# Side-chain swaps in a minibinder for a Pseudomonas TIGR02444 family protein

Our target is a TIGR02444 family protein from Pseudomonas.

Target sequence: MCADLWSFALSTYARPGVEAACLSLQEQGADVCLLLCGAWLEQRGVALTAERIEALQQIARPWQAQVIEPLRQVRVQWRAMAGKDERLAALRERVKALELDAERQLLMRLDVLAQQWPSNEGADQQRWLEGLAAEDAANLDHDALQQLRVVATGT

Starting binder: SEGEDAGLSPDEREERARVRKYDEYMYLRGQIFKLDDQIDAYRALIEESGGKNKKEYEAKIKKLKEKKAVLSKKASKLYKMLRASFGPD

Computed backbone of the complex, before any changes:
């Protein structure tokens, strides 16, 4: 039975080296939720097409820009002030929980779309990680991409 | 519950255990929020009473803060495991 994307992401987060790889990729501008989705699709052997890449991007791009990133900016902006104000620190912890739930919601939306795609139709050389990172692929930490691939797919 | 996991494959058990970590994190955040409300209530009682029973209320606040610290440590570990945004909190 194929694990759903959110359960896959949670399992993958727990594995050695993944935090460091994800941090490096995020600092280079990658959408880690999309990259985890890509690793999941590689594990499933889903055929890579431009249409499917664009469909995932159409979900992820606006959710990142309109939901996740604003919450992240509040969390970052309040960091120093929260060190001086216990009540603001408590509010900031609630913002952290909202940001986490928003990330889960993105993964669930990507899952709903991508569950429609057959597994094991494009087993050979389906490089979803590179395809979903296409805008900045030349700038991405190749070792970090490969670490994520190895952990997630055993490749 | 261990009984609910009994019919699952090892992979399914591991996945369910990780989903339960998300639920635990959200539960801990709720409990911490309630502890903060209780601390605020005792602070208000000190202010309203003009300092009457201040030592007693401060002792209650101290115990609540100790409990909050334990729960906050657990929540922080879970948060780092669950987020897709890495780096300083």
């Amino acid at each position: 039975m194929c694990a759903d994307l959110w359960s896959f992401a949670l399992s993958t987060y727990a594995r050695p080296g993944v935090e460091a790889a994800c941090l490096s990729l995020q600092e280079q501008g990658a959408d880690v939720c999309l990259l985890l989705c890509g690793a999941w699709l590689e594990q499933r052997g889903v055929a890579l097409t431009a249409e499917r890449i664009e469909a995932l991007q159409q979900i992820a791009r606006p959710w990142q820009a309109q939901v996740i990133e604003p919450l992240r900016q509040v969390r970052v902006q309040w960091r120093a002030m929260a060190g001086k104000d216990e009540r603001l620190a408590a509010l900031r912890e609630r913002v952290k929980a909202l940001e986490l739930d928003a990330e889960r919601q993105l993964l669930m939306r990507l899952d709903v779309l991508a569950q429609q795609w057959p597994s094991n139709e494009g087993a050979d050389q389906q490089r979803w990680l590179e395809g979903l990172a296409a805008e900045d692929a030349a700038n991405l930490d190749h070792d970090a991409l490969q670490q994520l691939r190895v952990v997630a797919t055993g490749t | 519950s261990e009984g609910e996991d009994a019919g699952l494959s090892p992979d399914e058990r591991e996945e369910r255990a990780r989903v339960r970590k998300y639920d635990e994190y959200m539960y801990l955040r709720g409990q911490i929020f309630k502890l903060d409300d209780q601390i605020d209530a005792y602070r208000a009682l000190i202010e309203e009473s003009g300092g009457k029973n201040k030592k007693e209320y401060e002792a209650k606040i101290k115990k609540l803060k100790e409990k909050k610290a334990v729960l906050s440590k657990k929540a922080s570990k879970l948060y780092k495991m669950l987020r897709a945004s890495f780096g300083p909190d």

Every structure and outcome here comes from prediction, with nothing measured at the bench.

## Tyr25→Ile and Asp36→Leu

We begin with Tyr25→Ile and Asp36→Leu in the binder's first helix, and the result is a large predicted loss. In the starting design, Tyr25 lies against the target's Ala97 and Leu100, while Asp36 only grazes target Ala90. The variant cannot be placed reliably, so we have no new contacts to inspect. Perhaps isoleucine is too short to replace the ring, though either swap could be responsible. The start remains our incumbent, the best design so far.

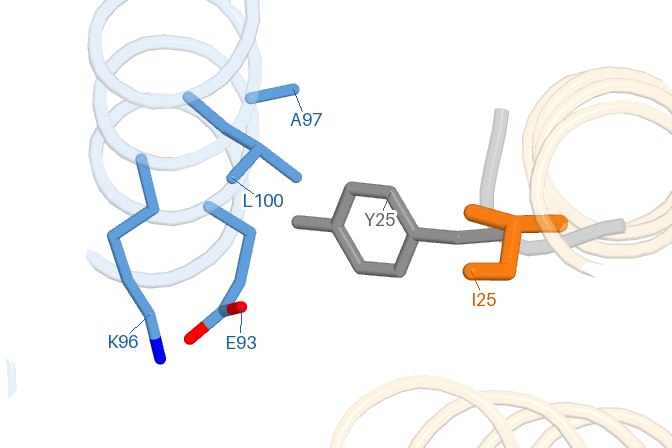
Tyr25→Ile overlaid on the earlier pose near target Ala97 and Leu100, with the old side chain gray, the new one orange and target residues blue. Each close-up shows one of several predicted models, with close polar atoms joined by dashes; the text follows the consensus of the predictions, so the two can differ.

## Pro88→Trp

Over in the binder's tail loop, Pro88→Trp leaves predicted binding about level. Proline's backbone hydrogen-bonds to target Arg79. With tryptophan, the backbone bonds to target Arg75 instead, and the residue meets target Leu23. The extra bulk seems to bring no net benefit, so we keep proline.

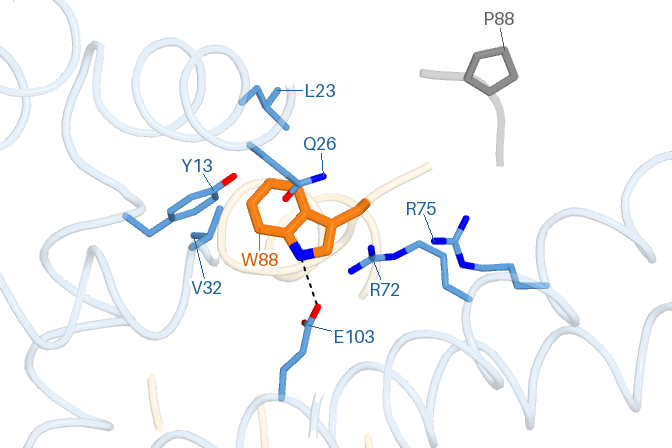
Pro88→Trp near target Leu23 and Arg75, with the old binder overlaid on the new pose.

## Asp11→Gln and Ala84→Met

Pairing Asp11→Gln in the first helix with Ala84→Met in the tail is predicted to boost binding. Asp11 has no stable partner, whereas glutamine hydrogen-bonds to target Thr155. Ala84 touches the target's Tyr13 and Glu103; methionine keeps Tyr13 and reaches the target's Trp6 and Ala9. A long, flexible, nonpolar side chain plausibly fills this hydrophobic patch better, but we cannot divide the credit. Both swaps enter the incumbent.

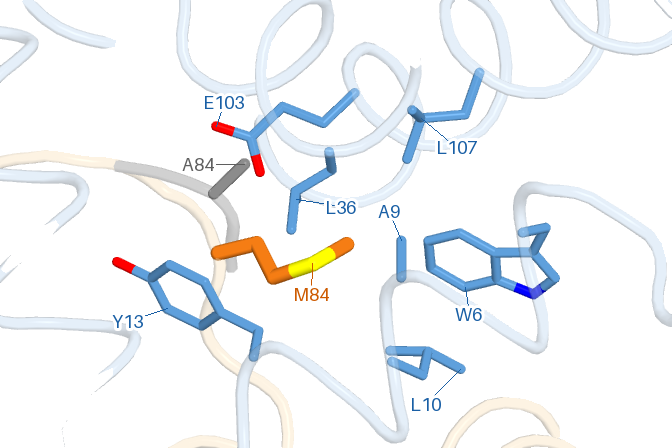
Ala84→Met among target Trp6, Ala9, Tyr13 and Glu103.

## Arg83→Tyr and Asp89→Arg

With two tail swaps, Arg83→Tyr and Asp89→Arg, the variant underperforms in silico. Arg83 has a salt bridge to target Glu19, and Asp89 has one to target Lys96, plus backbone hydrogen bonds to the target's Arg79 and Arg92. Their replacements make only glancing contact. Arginine probably suits the positive surroundings of position 89 poorly, and we take neither swap.

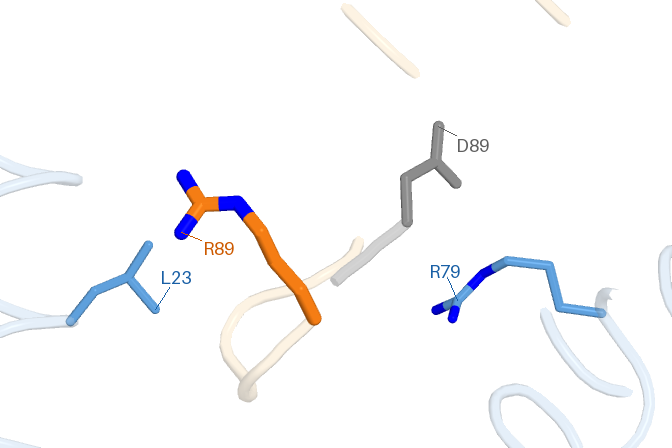
Asp89→Arg near target Leu23 and Arg79, with the old binder superimposed on the new pose.

## Met26→Trp and Arg83→Asp

Met26→Trp in the first helix, together with Arg83→Asp, is expected to give a weaker binder. Methionine touches the target's Ala97, Leu100 and Asp101, and the larger tryptophan misses Leu100. Asp83 gives up the salt bridge to target Glu19, whose charge it now shares. Either change could explain the setback, and the incumbent stands.

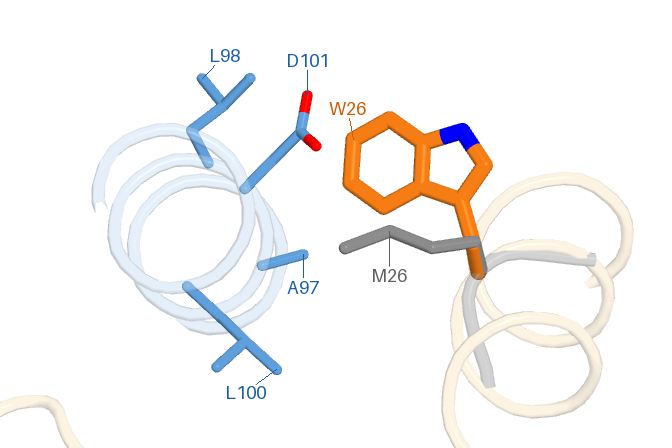
Met26→Trp beside target Ala97, Leu100 and Asp101.

## Glu14→Pro and Phe86→Lys

Now take Glu14→Pro in the first helix and Phe86→Lys in the tail: in silico, a draw. Position 14 has little contact before or after. Phe86 rests against the target's Tyr13, Gln26, Val32 and Glu103, and lysine retains only Gln26 of these. Meanwhile, binder Met84 reaches the target's Leu36 and Leu107, so a resettled tail may compensate. Neither swap is kept.

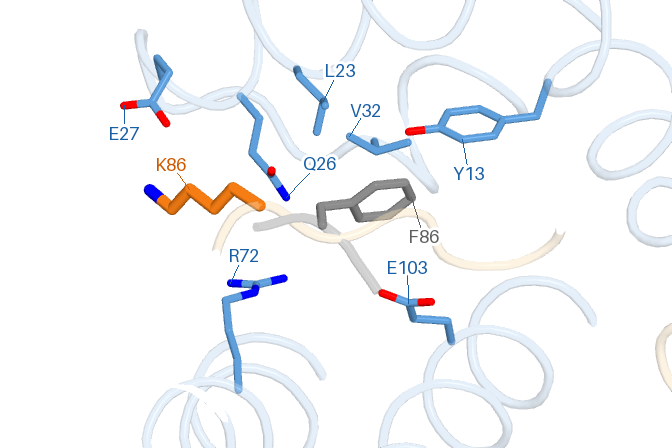
Phe86→Lys among target Tyr13, Gln26, Val32 and Glu103.

## Tyr25→Phe and Asp40→Pro

Tyr25→Phe and Asp40→Pro, both in the first helix, are predicted to diminish binding sharply. Without its hydroxyl, the ring at 25 still meets target Leu100 but loses target Ala97. Position 40 loses its salt bridge to target Arg87. Remember that proline also lacks the backbone NH that a helix uses for hydrogen bonding, so it may distort this one. We cannot separate these effects, and we drop the pair.

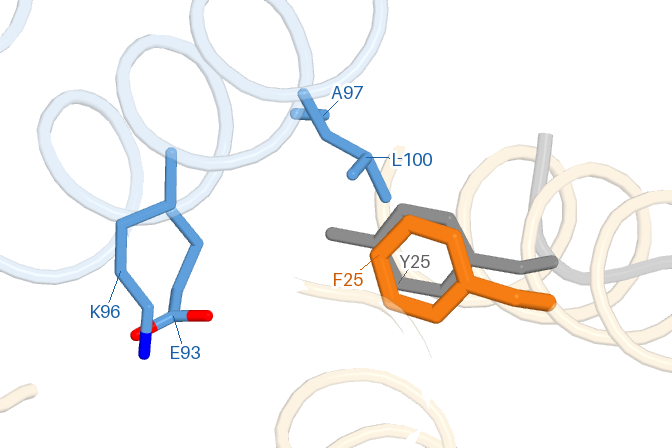
Tyr25→Phe next to target Ala97 and Leu100.

## Tyr22→Glu and Arg29→Ile

On the same helix, Tyr22→Glu with Arg29→Ile underperforms badly in silico. Tyr22 nestles among the target's Trp6, Leu100 and Arg104 and hydrogen-bonds to its Asp101. Glutamate keeps the Trp6 contact but brings a negative charge close to Asp101, probably turning attraction into repulsion. Ile29 hardly reaches the target's Glu93 and Ala97, both of which arginine contacts. With two sites disturbed, either could drive the loss. The incumbent holds.

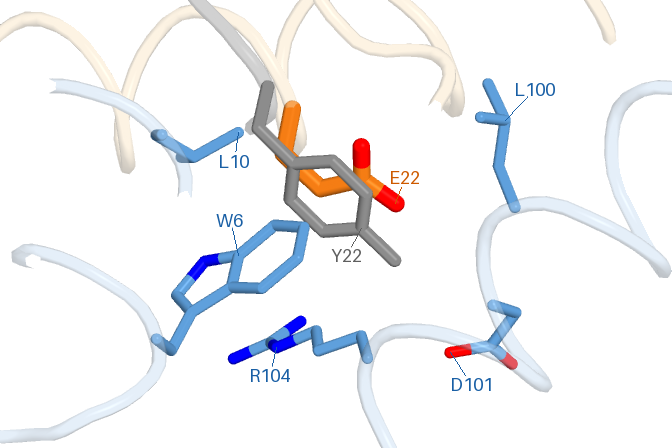
Tyr22→Glu among target Trp6, Leu100, Asp101 and Arg104.

## Glu12→Asp and Tyr25→Val

From Glu12→Asp and Tyr25→Val, again in the first helix, we get a large predicted loss. Asp12 turns a faint contact with target Met1 into a hydrogen bond to its backbone. Valine, however, loses tyrosine's hold on the target's Ala97 and Leu100 and finds no lasting substitute. The missing ring is the likelier cause, in line with the isoleucine variant. We keep neither swap.

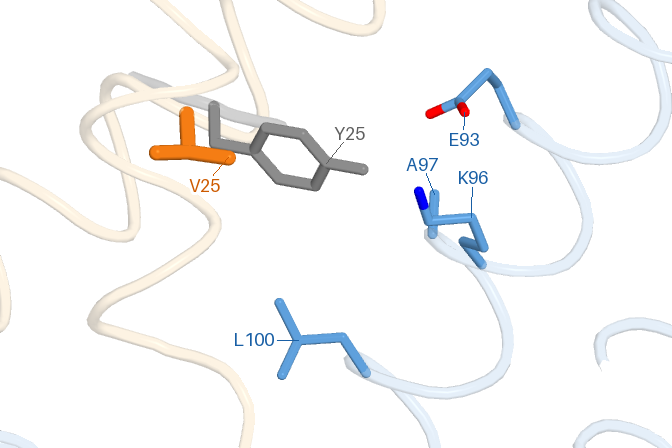
Tyr25→Val opposite target Ala97 and Leu100.

## Gln11→Ile and Tyr22→Ile

The variant carrying Gln11→Ile and Tyr22→Ile is expected to be a much weaker binder, and we set it aside. Its position on the target is too uncertain to read. Chemically, isoleucine can supply neither Gln11's hydrogen bond to target Thr155 nor Tyr22's to target Asp101. Since two quite different replacements for Tyr22 accompany large losses, suspicion falls mainly there.

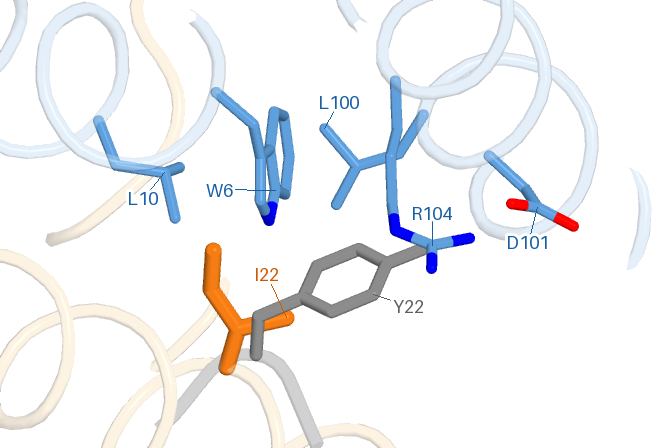
Tyr22→Ile overlaid on the earlier pose near target Trp6, Leu100, Asp101 and Arg104.

## Phe33→Gln and Gly87→Trp

Combine Phe33→Gln in the first helix with Gly87→Trp in the tail, and predicted binding hardly moves. Where phenylalanine leans on target Arg94, glutamine hydrogen-bonds to it. Tryptophan settles against the target's Gln26 and Arg72, whereas glycine only skims the surface. Losses elsewhere, including binder Arg83's salt bridge, may offset these additions. The incumbent is unchanged.

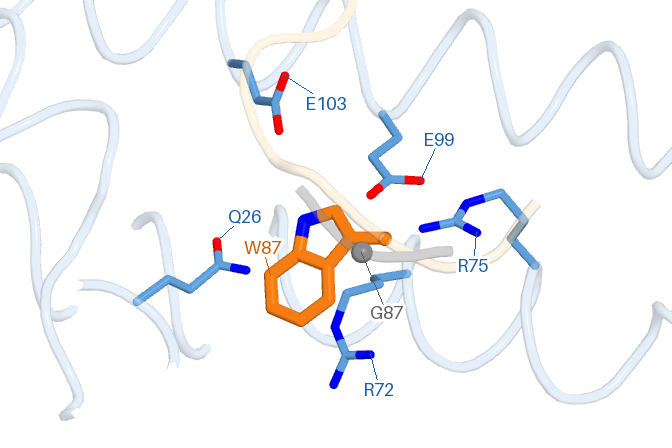
Gly87→Trp beside target Gln26 and Arg72.

## Asp40→Asn and Phe86→Tyr

With Asp40→Asn and Phe86→Tyr, the variant outperforms the incumbent in silico and replaces it. Asparagine gives up the salt bridge to target Arg87, so that bridge appears dispensable. Tyr86 lies against the target's Leu23, Gln26 and Arg72, and its backbone hydrogen bond moves from target Arg72 to Arg75. Nearby, binder Leu82 meets target Leu100, and binder Ser85 hydrogen-bonds to target Glu99. A better seated tail is a reasonable guess, although neither swap is tested alone.

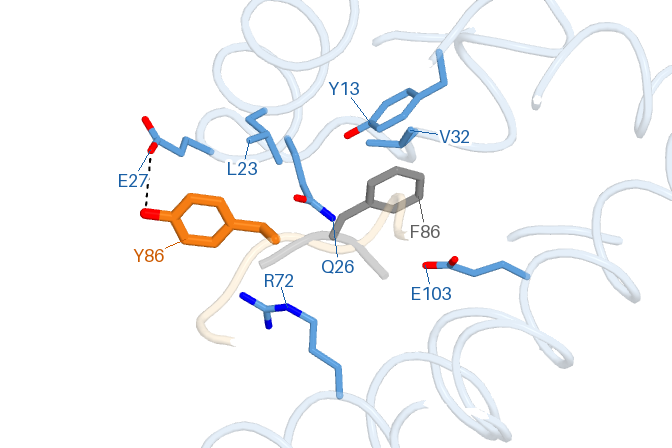
Phe86→Tyr among target Leu23, Gln26 and Arg72.

## Phe33→Asn

Phe33→Asn, on its own, brings a predicted gain and joins the incumbent. Both side chains touch target Arg94. Binder Glu15 gains contact with target Ser11, while binder Arg29 gains target Ala97 but loses its salt bridge to target Glu93. A small polar residue may suit this charged neighborhood, but the contacts do not clearly explain the improvement.

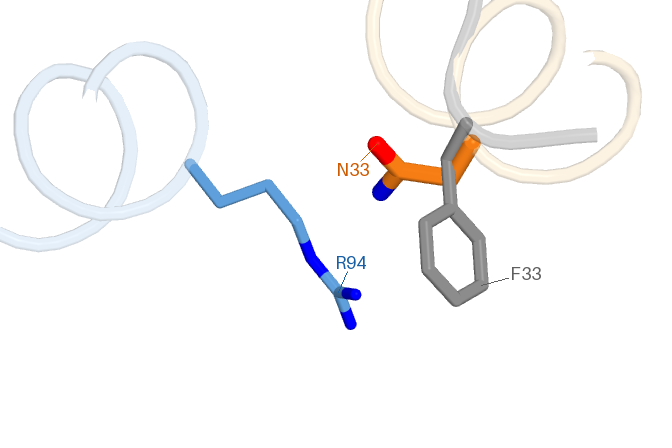
Phe33→Asn beside target Arg94.

## Arg18→Ala and Tyr86→Phe

Arg18→Ala in the first helix and the reversal Tyr86→Phe make no appreciable difference to predicted binding. Alanine preserves arginine's contact with target Leu10 and adds target Ser11. Phenylalanine trades the target's Arg72 and Arg75 for a patch including its Tyr13, Leu23 and Val32. Either ring seems able to find a seat, and we stay with the incumbent.

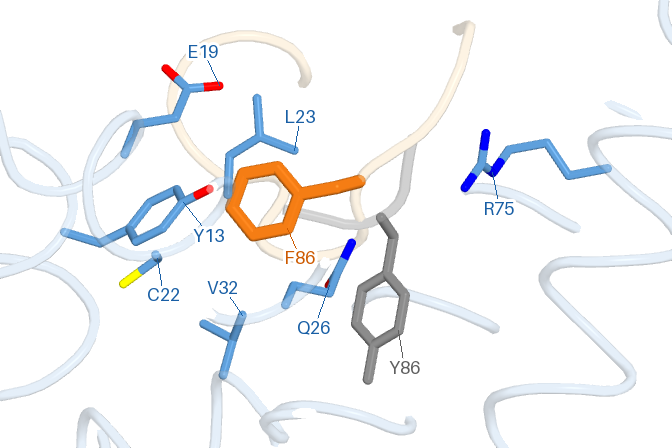
Tyr86→Phe among target Tyr13, Leu23, Val32 and Arg75.

## Gln11→Trp and Met84→Arg

Gln11→Trp with Met84→Arg is predicted to diminish binding greatly. Tryptophan firms up glutamine's faint contacts with the target's Cys2 and Arg15. Met84, however, sits by now in a pocket formed by the target's Ala9, Leu10, Tyr13, Leu36 and Leu107, and arginine is left with just a backbone hydrogen bond to Tyr13. The likely problem is that this nonpolar pocket accommodates a charge poorly. Both swaps are dropped.

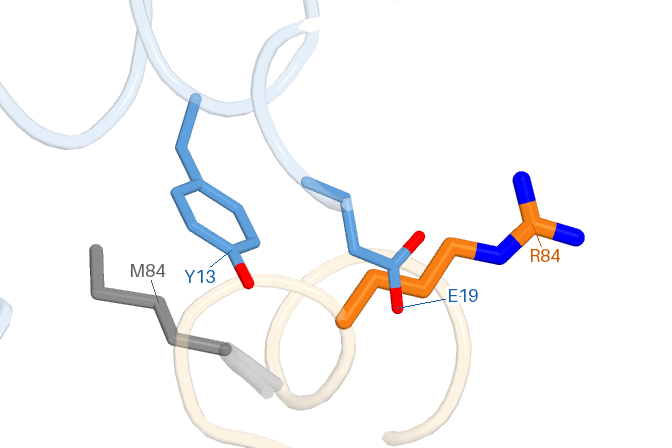
Met84→Arg near target Tyr13 and Glu19, with the old binder overlaid on the new pose.

## Asp11→Gln, Phe33→Asn, Asp40→Asn, Ala84→Met and Phe86→Tyr together

The best design in the series carries these five swaps and is expected to be a much stronger binder than the start, with a confidently modelled interface.

Final binder: SEGEDAGLSPQEREERARVRKYDEYMYLRGQINKLDDQINAYRALIEESGGKNKKEYEAKIKKLKEKKAVLSKKASKLYKMLRMSYGPD

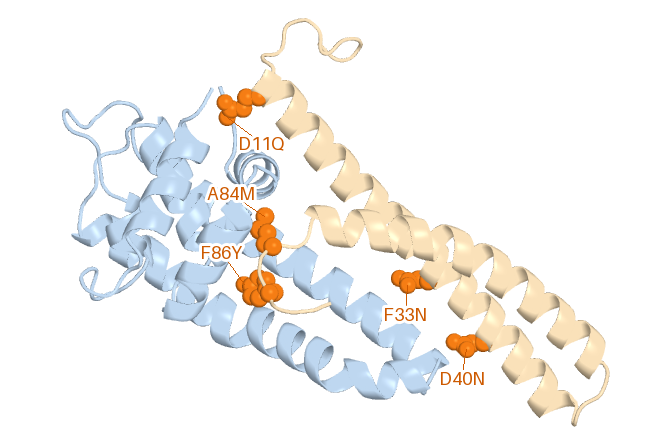
The final complex, with the target pale blue, the binder pale orange and the side chains that differ from the start as orange spheres.

So what does this target want? On the binder's first helix, the predictions favor tyrosines at 22 and 25, covering the target surface around Trp6, Ala97 and Leu100, with Tyr22 also bonding to target Asp101. In the tail, they favor a long nonpolar side chain at 84, such as methionine, for the pocket beside target Tyr13. All three preferences are inferred from paired swaps.

At binder position 33, asparagine is favored over phenylalanine, the only gain traced to a single swap. Position 40 accepts a neutral amide, and position 86 carries tyrosine but appears tolerant. The binder's Arg43 and Lys65 form salt bridges to target Glu86, though no variant tests their importance.

The predictions argue against shrinking either helix tyrosine, putting a negative charge beside target Asp101, or offering arginine to the methionine pocket. More tentatively, they favor keeping the binder's Met26, Arg29, Arg83 and Asp89, and avoiding proline at 40.